Variants of an antibody Fv against acyl carrier protein

The target is acyl carrier protein: MTNLEKYNRAFTTILGVAEEDLPGLKYRGIQKWDSIAHMDLMNEMEELFLVHLSTLDVLNFSSYEKGMDILEAYGCPIREKA

The starting Fv, numbered sequentially along its heavy (H:) and light (L:) chains, is: VH: QVQLQESGPGLVKPSETLSLTCTVSGFSLSDDLFHWVRQAPGKGLEWLGVINSLGLPFYNTPFTSRLTISVDTSKNQFSLKLSSVTAADTAVYYCARTRGPLESHWGQGTLVTVSS VL: EIVLTQSPDFQSVTPKEKVTITCRASQSVNKNLHWYQQKPDQSPKLLIKHGTTLDSGIPSRFSGSGSGTDFTLTINSLEAEDAATYYCQQVYGYQITFGQGTKLEIK

Predicted structure:
């Protein structure tokens, strides 16, 4: 699977959203993306990409797009084409 | 420029809830992180917690059962509630705002005394 | 929890001397370490961010070095107004923490 496919699957699986709804999605922009789901999502991102997210990263991971920026800063290219 | 001001009662009785508000002026709250830090008299700085503009908080571990931080972006405010206070909670309480690596702004601090 | 240990706890210094304050982290924080200055009855003031970058408006006599676990704040020629307590802060871990502080006084 590509990094983008892994990234998207974490969102769709944990938040129960369709892939088409991911662009622009924000923390608490849907009822299912609450603080509990956020921490589950952060744990999944750490496992998928073998990174340690700091507290500031977790707080700044506030949207679908911001999460990609954070992981890319860790050296995990997300937006690369397959 | 950015100004932060703490407000709330300066005296709180033991076992009650300490409640403070920080009013942030001169900018939008979006993309900022908002912190509460305290300093007991003659002691060092103690970080209590942080909240982002979307309401996701993170608390210092010993405080997780007593501390609530919240944000109201329509009023440019964020707040602290610390329940079941004791004399050990007597401190100067600071609010602070950080925006990425470039900015750190602090309020002037407010002394809260916990006493009968 | 990442513990920051500063050295010394206290130092009495002569003006124009070079002063060095260290901060040691219990585990690597990469460059996620900041230095604050606090004068009596004032809020903390950011001096140095990311271990080495001087904040805007801070005099050039202040400098920071280090990464990982060992960080140093240096005042190259101490001025009387530099009498304060200095704190390091890490923002890498799940818990943001401060060092215990280093108080500088003028002889």
């Amino acid at each position: 699977m590509t990094n983008l496919e892994k990234y998207n699957r974490a969102f769709t699986t944990i938040l129960g959203v369709a892939e088409e709804d991911l662009p622009g999605l924000k923390y608490r922009g849907i009822q299912k993306w609450d603080s509990i789901a956020h921490m589950d999502l952060m744990n999944e991102m750490e496992e998928l990409f073998l990174v340690h997210l700091s507290t500031l990263d977790v707080l700044n991971f506030s949207s679908y797009e911001k999460g990609m920026d954070i992981l890319e800063a860790y050296g995990c290219p997300i937006r690369e084409k397959a | 420029q950015v100004q932060l001001q703490e407000s709330g009662p300066g005296l709180v009785k033991p076992s009650e809830t300490l409640s403070l508000t920080c009013t942030v002026s001169g900018f939008s709250l979006s993309d900022d992180l908002f912190h509460w830090v305290r300093q007991a008299p003659g002691k060092g700085l103690e970080w209590l917690g942080v909240i982002n503009s979307l309401g996701l908080p993170f608390y210092n571990t010993p405080f997780t059962s007593r501390l609530t931080i919240s944000v109201d972006t329509s009023k440019n405010q964020f707040s602290l509630k610390l329940s079941s206070v004791t004399a050990a909670d007597t401190a100067v309480y600071y609010c602070a705002r950080t925006r990425g690596p470039l900015e750190s702004h602090w309020g002037q601090g407010t002394l809260v005394t916990v006493s009968s | 929890e990442i513990v920051l240990t500063q050295s010394p706890d206290f130092q009495s210094v002569t003006p124009k001397e070079k002063v060095t304050i260290t901060c040691r982290a219990s585990q690597s924080v990469n460059k996620n370490l900041h230095w604050y200055q606090q004068k009596p009855d004032q809020s903390p003031k950011l001096l140095i961010k990311h271990g080495t970058t001087l904040d805007s408006g801070i005099p050039s006599r202040f400098s920071g070095s280090g990464s990982g676990t060992d960080f140093t704040l240096t005042i190259n020629s101490l001025e009387a107004e530099d009498a304060a307590t200095y704190y390091c802060q890490q923002v890498y871990g799940y818990q943001i923490t401060f060092g215990q502080g280093t108080k500088l006084e003028i002889k």

Every structure and binding outcome here is a computed prediction, with no measurement behind it.

The first variant changes H:Leu54 to Ile in CDR-H2. Computationally, it binds less well than its parent, the best design so far. The leucine rests against target Tyr27, while the isoleucine variant has no reliable pose. Both side chains are equally large and hydrophobic, so shape may matter here. Leucine stays.

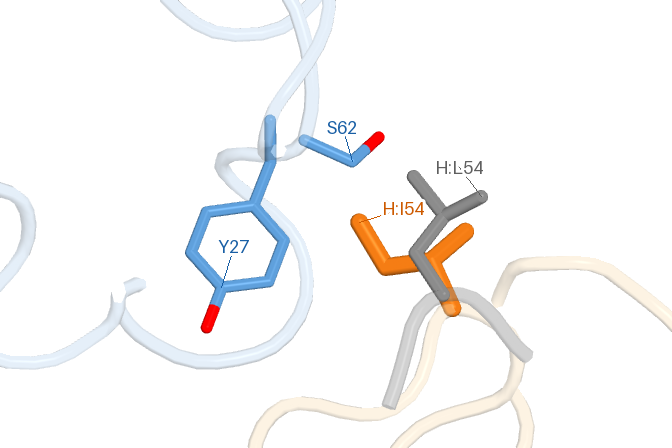
H:Leu54 to Ile, with the old side chain in gray, the new one in orange, and target Tyr27 and Ser62 in blue. Throughout, dashed lines are the polar contacts of just the one model drawn; a bond that most other predictions lack is treated as absent in the text.

With H:Leu56 to Tyr, also in CDR-H2, the predicted grip on the target is looser than before. The leucine nestles among target Tyr27, Ser35, His38 and Leu59. The variant cannot be placed with confidence, but a rigid phenol ring plausibly fits this space poorly. The edit is dropped.

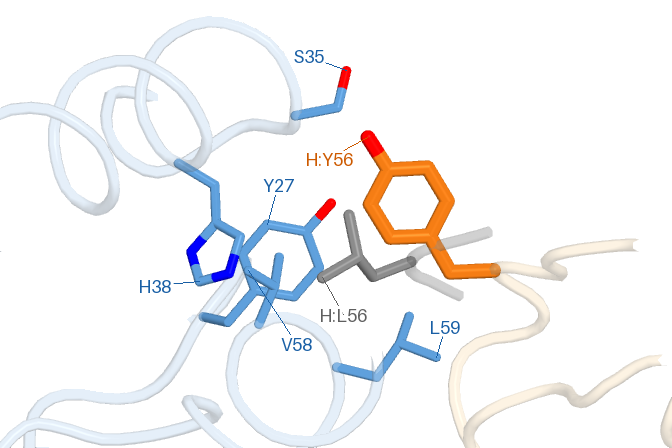
H:Leu56 to Tyr among target Tyr27, Ser35, His38, Val58 and Leu59.

Under H:Gly100 to Leu in CDR-H3, predicted binding is better. Glycine has no side chain and makes no lasting contact, whereas leucine reaches target Asn60. Covering this unused surface probably explains the gain, since even a polar residue offers atoms to pack against. This variant becomes the parent.

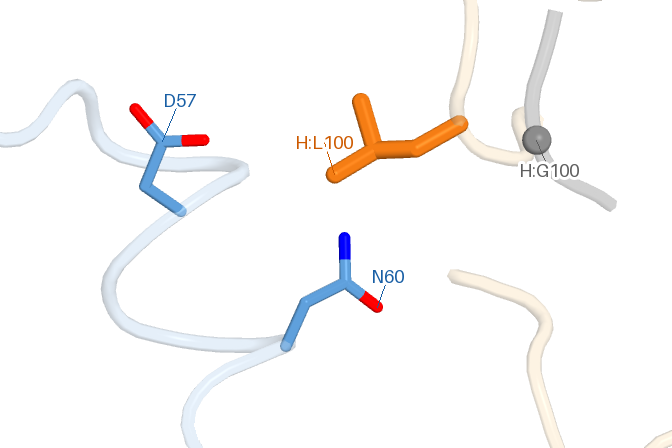
H:Gly100 to Leu beside target Asp57 and Asn60.

According to the structural model, H:Thr98 to Trp in CDR-H3 greatly decreases binding. The threonine only grazes target Leu56, and the tryptophan variant yields no trustworthy complex. A light contact does not always mean spare room, and the large indole may crowd the target or the binder's own loop. The parent keeps threonine.

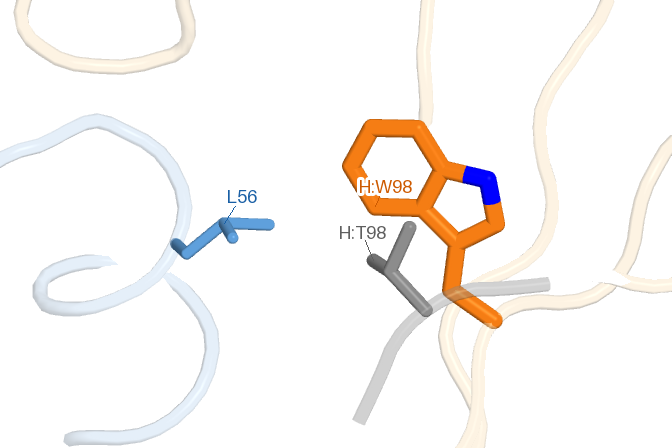
H:Thr98 to Trp near target Leu56.

According to the prediction, H:Thr98 to Glu makes the binder worse at holding the target. Glutamate lies more fully against target Leu56 than threonine does, so extra contact alone is not enough. A likely cost is that the carboxylate gives up water next to a hydrophobic side chain without gaining a charged partner. Threonine remains.

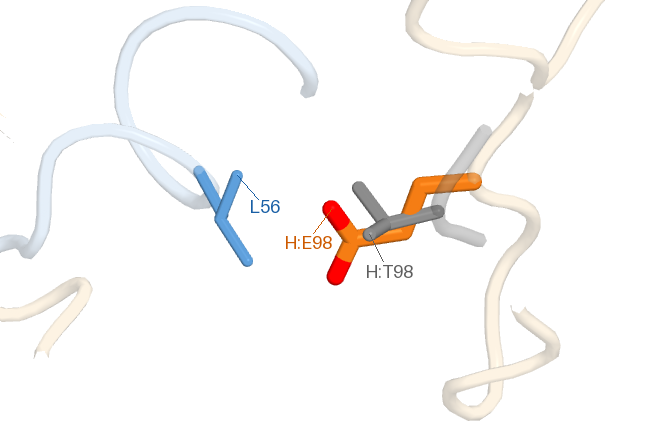
H:Thr98 to Glu near target Leu56.

Computationally, the binder carrying H:Leu54 to Lys binds far less favorably than the parent. Leucine covers target Tyr27, but the lysine variant is too uncertain to read contacts from. A flexible, charged side chain may be a poor substitute for compact hydrophobic packing on this ring. The edit is set aside.

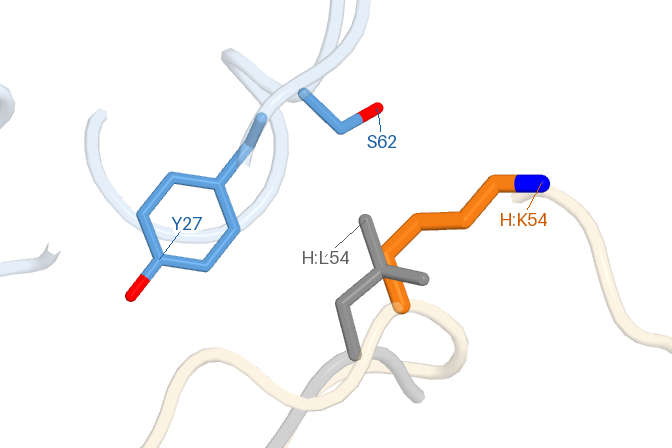
H:Leu54 to Lys with target Tyr27 and Ser62.

The next variant pairs L:Val91 to Thr with L:Gly93 to Leu in CDR-L3, and its modelled grip is tighter than before. Like valine, L:Thr91 sits against target Leu56 and forms a backbone-to-backbone hydrogen bond with target Thr55. L:Leu93 keeps the backbone hydrogen bond that glycine makes to the same target threonine. These unchanged contacts do not explain the gain, and this variant cannot assign it to either edit. Both pass into the new parent.

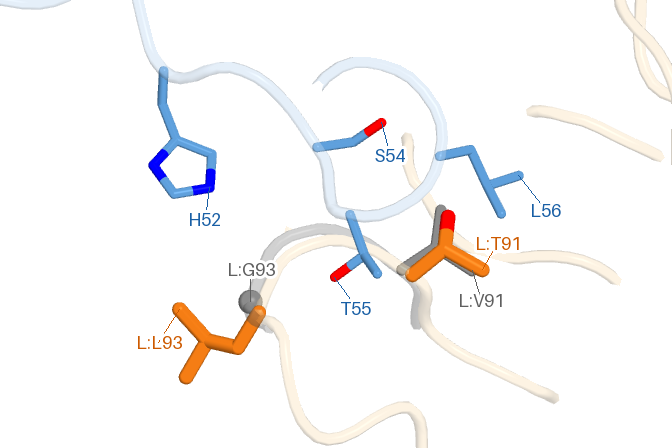
L:Val91 to Thr and L:Gly93 to Leu alongside target His52, Ser54, Thr55 and Leu56.

Under L:Thr91 to Leu, computed binding is much worse. The residue keeps its contacts with target Thr55 and Leu56, but those of its neighbors shift. Backbone hydrogen bonds from L:Tyr92 to target His52 and from L:Leu93 to target Thr55 disappear. Meanwhile, L:Tyr92 and L:Gln95 gain backbone bonds to target Thr55, and L:Tyr94 gains a hydrogen bond to target Asn43. The longer side chain may push the loop into a less comfortable fit that the new bonds do not repay. The parent is unchanged.

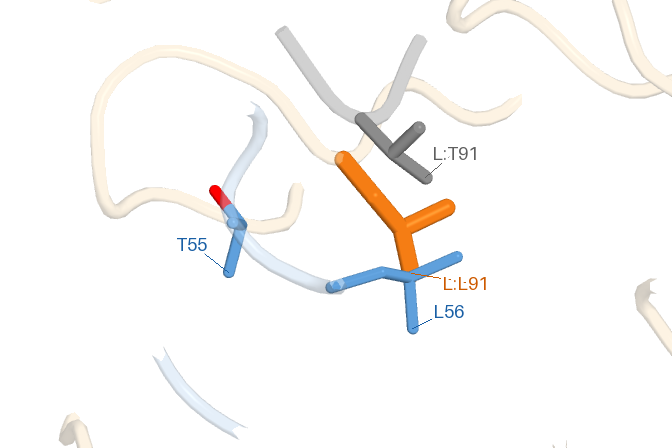
L:Thr91 to Leu beside target Thr55 and Leu56.

According to the structural model, combining H:Asp31 to Trp in CDR-H1 with H:Leu54 to Ser decreases binding. Aspartate forms a salt bridge with target Lys66, which tryptophan trades for packing against target Asn60, Lys66, Asp69 and Ile70. Serine still meets target Tyr27, though it has much less nonpolar surface to offer than leucine. The lost charge pair, the smaller side chain or both could be responsible. Neither edit is kept.

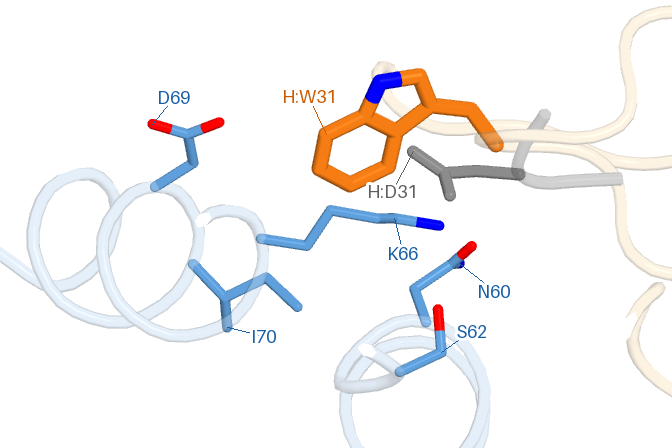
H:Asp31 to Trp with target Asn60, Ser62, Lys66, Asp69 and Ile70.

According to the prediction, L:Tyr92 to Asn in CDR-L3 makes the binder better at holding the target. Tyrosine leans on target His52 and makes a backbone hydrogen bond to it. Asparagine preserves that bond and replaces the packing with another hydrogen bond to the histidine. A small amide may suit this polar neighbor better than a bulky ring does. This variant is now the parent.

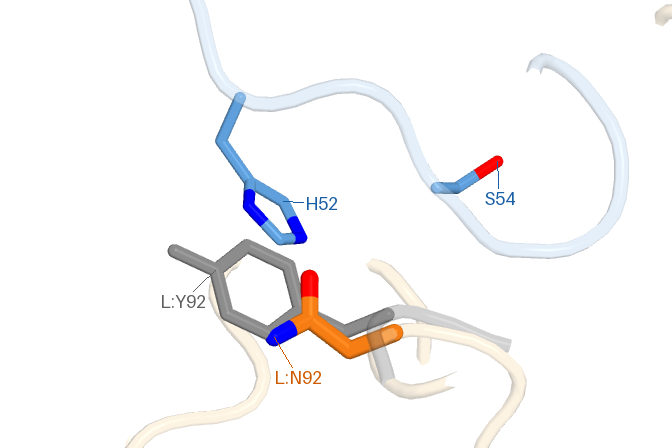
L:Tyr92 to Asn near target His52 and Ser54.

Computationally, the binder carrying both H:Leu56 to Trp and L:Leu93 to His compares very unfavorably with the parent. Beforehand, H:Leu56 fits among target Tyr27, Ser35, His38 and Leu59, and L:Leu93 has a backbone hydrogen bond to target Thr55. Afterward, no dependable arrangement emerges. Crowding by tryptophan would agree with the earlier tyrosine result at that position, but the histidine may also contribute. Both edits are discarded.

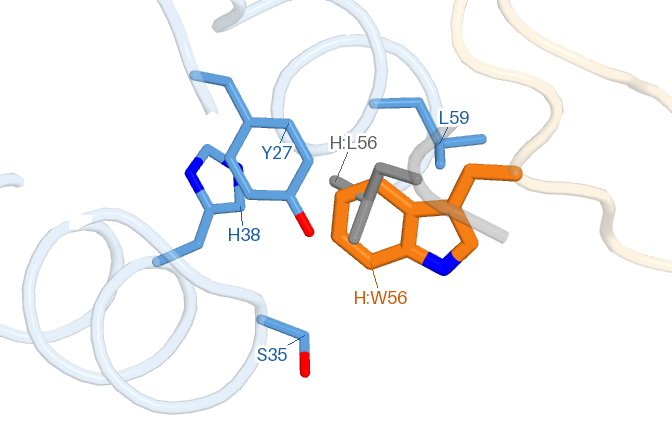
H:Leu56 to Trp among target Tyr27, Ser35, His38 and Leu59.

With L:Thr91 to Val, which restores the starting residue, the predicted grip is tighter than before. The backbone bond to target Thr55 and the contact with target Leu56 persist, and a methyl in place of a hydroxyl plausibly suits that leucine better. Nearby, L:Asn32 now touches target Ser54, and L:Tyr94 reaches target Met39. L:Asn92 gives up its bonds to target His52 and gains a backbone bond to target Thr55, while L:Leu93 loses its own. Valine is carried forward. This suggests that L:Leu93 drove the earlier paired gain, although the change at light position 92 in between leaves some doubt.

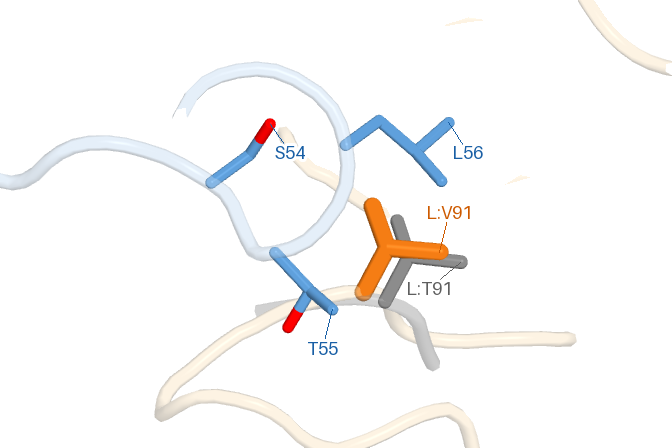
L:Thr91 to Val beside target Ser54, Thr55 and Leu56.

Under L:Tyr94 to Phe in CDR-L3, modelled binding is far worse. Tyrosine lies against target Met39 and Val58, hydrogen bonds to target Asn43 and makes a backbone bond to target Thr55. The phenylalanine variant has no convincing placement. Because the edit removes only the hydroxyl, losing the bond to target Asn43 is the likeliest cause. Tyrosine stays.

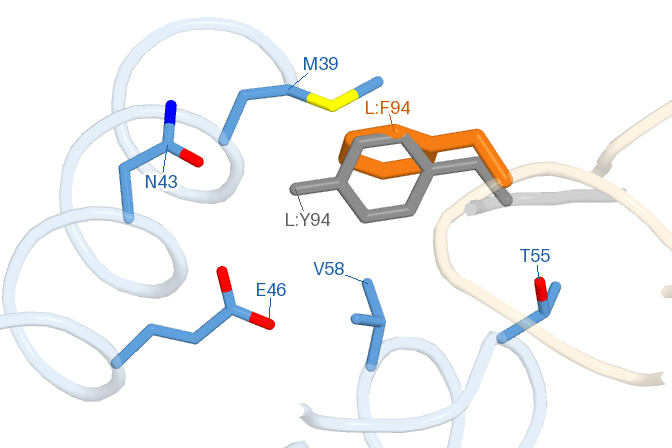
L:Tyr94 to Phe with target Met39, Asn43, Glu46, Thr55 and Val58.

According to the structural model, H:Leu100 to Ser sharply decreases binding. In this parent, leucine covers target Asp57 and Asn60, whereas serine only brushes the asparagine. Elsewhere, L:Ile96 comes against target Thr55, and L:Asn92 loses its backbone bond to that residue. Taken with the glycine comparison, this suggests that the site rewards nonpolar bulk despite its polar surroundings. Leucine is retained.

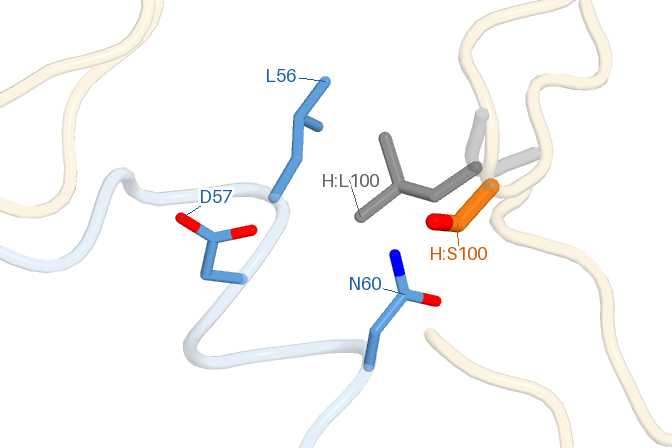
H:Leu100 to Ser near target Leu56, Asp57 and Asn60.

According to the prediction, L:Val91 to Leu weakens the binder's hold on the target. Leucine keeps the backbone bond to target Thr55 and the packing with target Leu56, and L:Ile96 gains contact with target Thr55. The contacts alone do not account for the loss. Still, leucine trails both threonine and valine here, which points to a preference for a short, beta-branched side chain. The parent keeps valine.

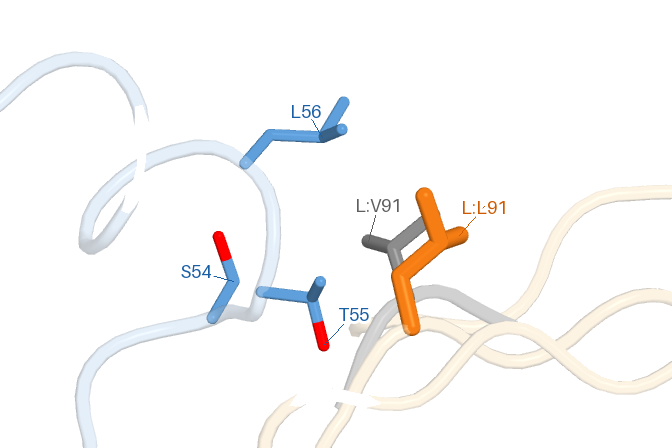
L:Val91 to Leu beside target Ser54, Thr55 and Leu56.

Computationally, the binder carrying H:Leu54 to Trp binds less favorably than the parent. Tryptophan maintains the contact with target Tyr27 and extends to target Lys26, so no missing contact explains the result. Since isoleucine and lysine also fall short, leucine's particular size and shape may fit this site best. The edit is not adopted.

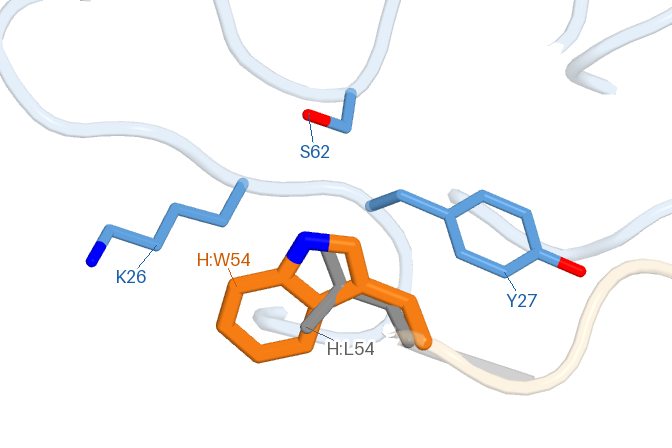
H:Leu54 to Trp with target Lys26, Tyr27 and Ser62.

The best design overall carries H:Gly100 to Leu, L:Tyr92 to Asn and L:Gly93 to Leu. It has a confidently modelled interface and is predicted to bind far better than the start. Its sequence is: VH: QVQLQESGPGLVKPSETLSLTCTVSGFSLSDDLFHWVRQAPGKGLEWLGVINSLGLPFYNTPFTSRLTISVDTSKNQFSLKLSSVTAADTAVYYCARTRLPLESHWGQGTLVTVSS VL: EIVLTQSPDFQSVTPKEKVTITCRASQSVNKNLHWYQQKPDQSPKLLIKHGTTLDSGIPSRFSGSGSGTDFTLTINSLEAEDAATYYCQQVNLYQITFGQGTKLEIK

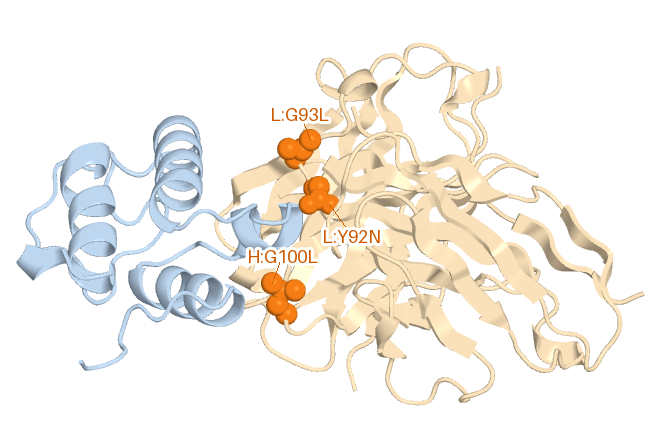
The whole final complex, with the target in pale blue, the binder in pale orange and the side chains that differ from the start as orange spheres.

The predictions favor a binder that surrounds the target's helical stretch from Thr55 to Asn60 with hydrophobic side chains. H:Leu33, H:Val50, H:Leu56 and H:Phe58 gather around target Leu59, whose backbone takes a hydrogen bond from H:Asn52, though of these only H:Leu56 is varied here. Among the residues tried, the models prefer H:Leu54 and H:Leu56 against target Tyr27, H:Leu100 over target Asp57 and Asn60, and the compact L:Val91 against target Leu56.

They also favor well-placed polar groups around that core. L:Tyr94 appears to need its hydroxyl for target Asn43, and the CDR-L3 backbone holds target Thr55. In that loop, L:Asn92 is preferred to tyrosine, with less direct support for L:Leu93. H:Asp31 pairs with target Lys66, although its contribution is not tested alone. The predictions argue against large aromatics at heavy positions 54, 56 and 98, lysine at 54, glutamate at 98, very small residues at heavy position 100, and leucine at light position 91, even when such an edit adds contacts.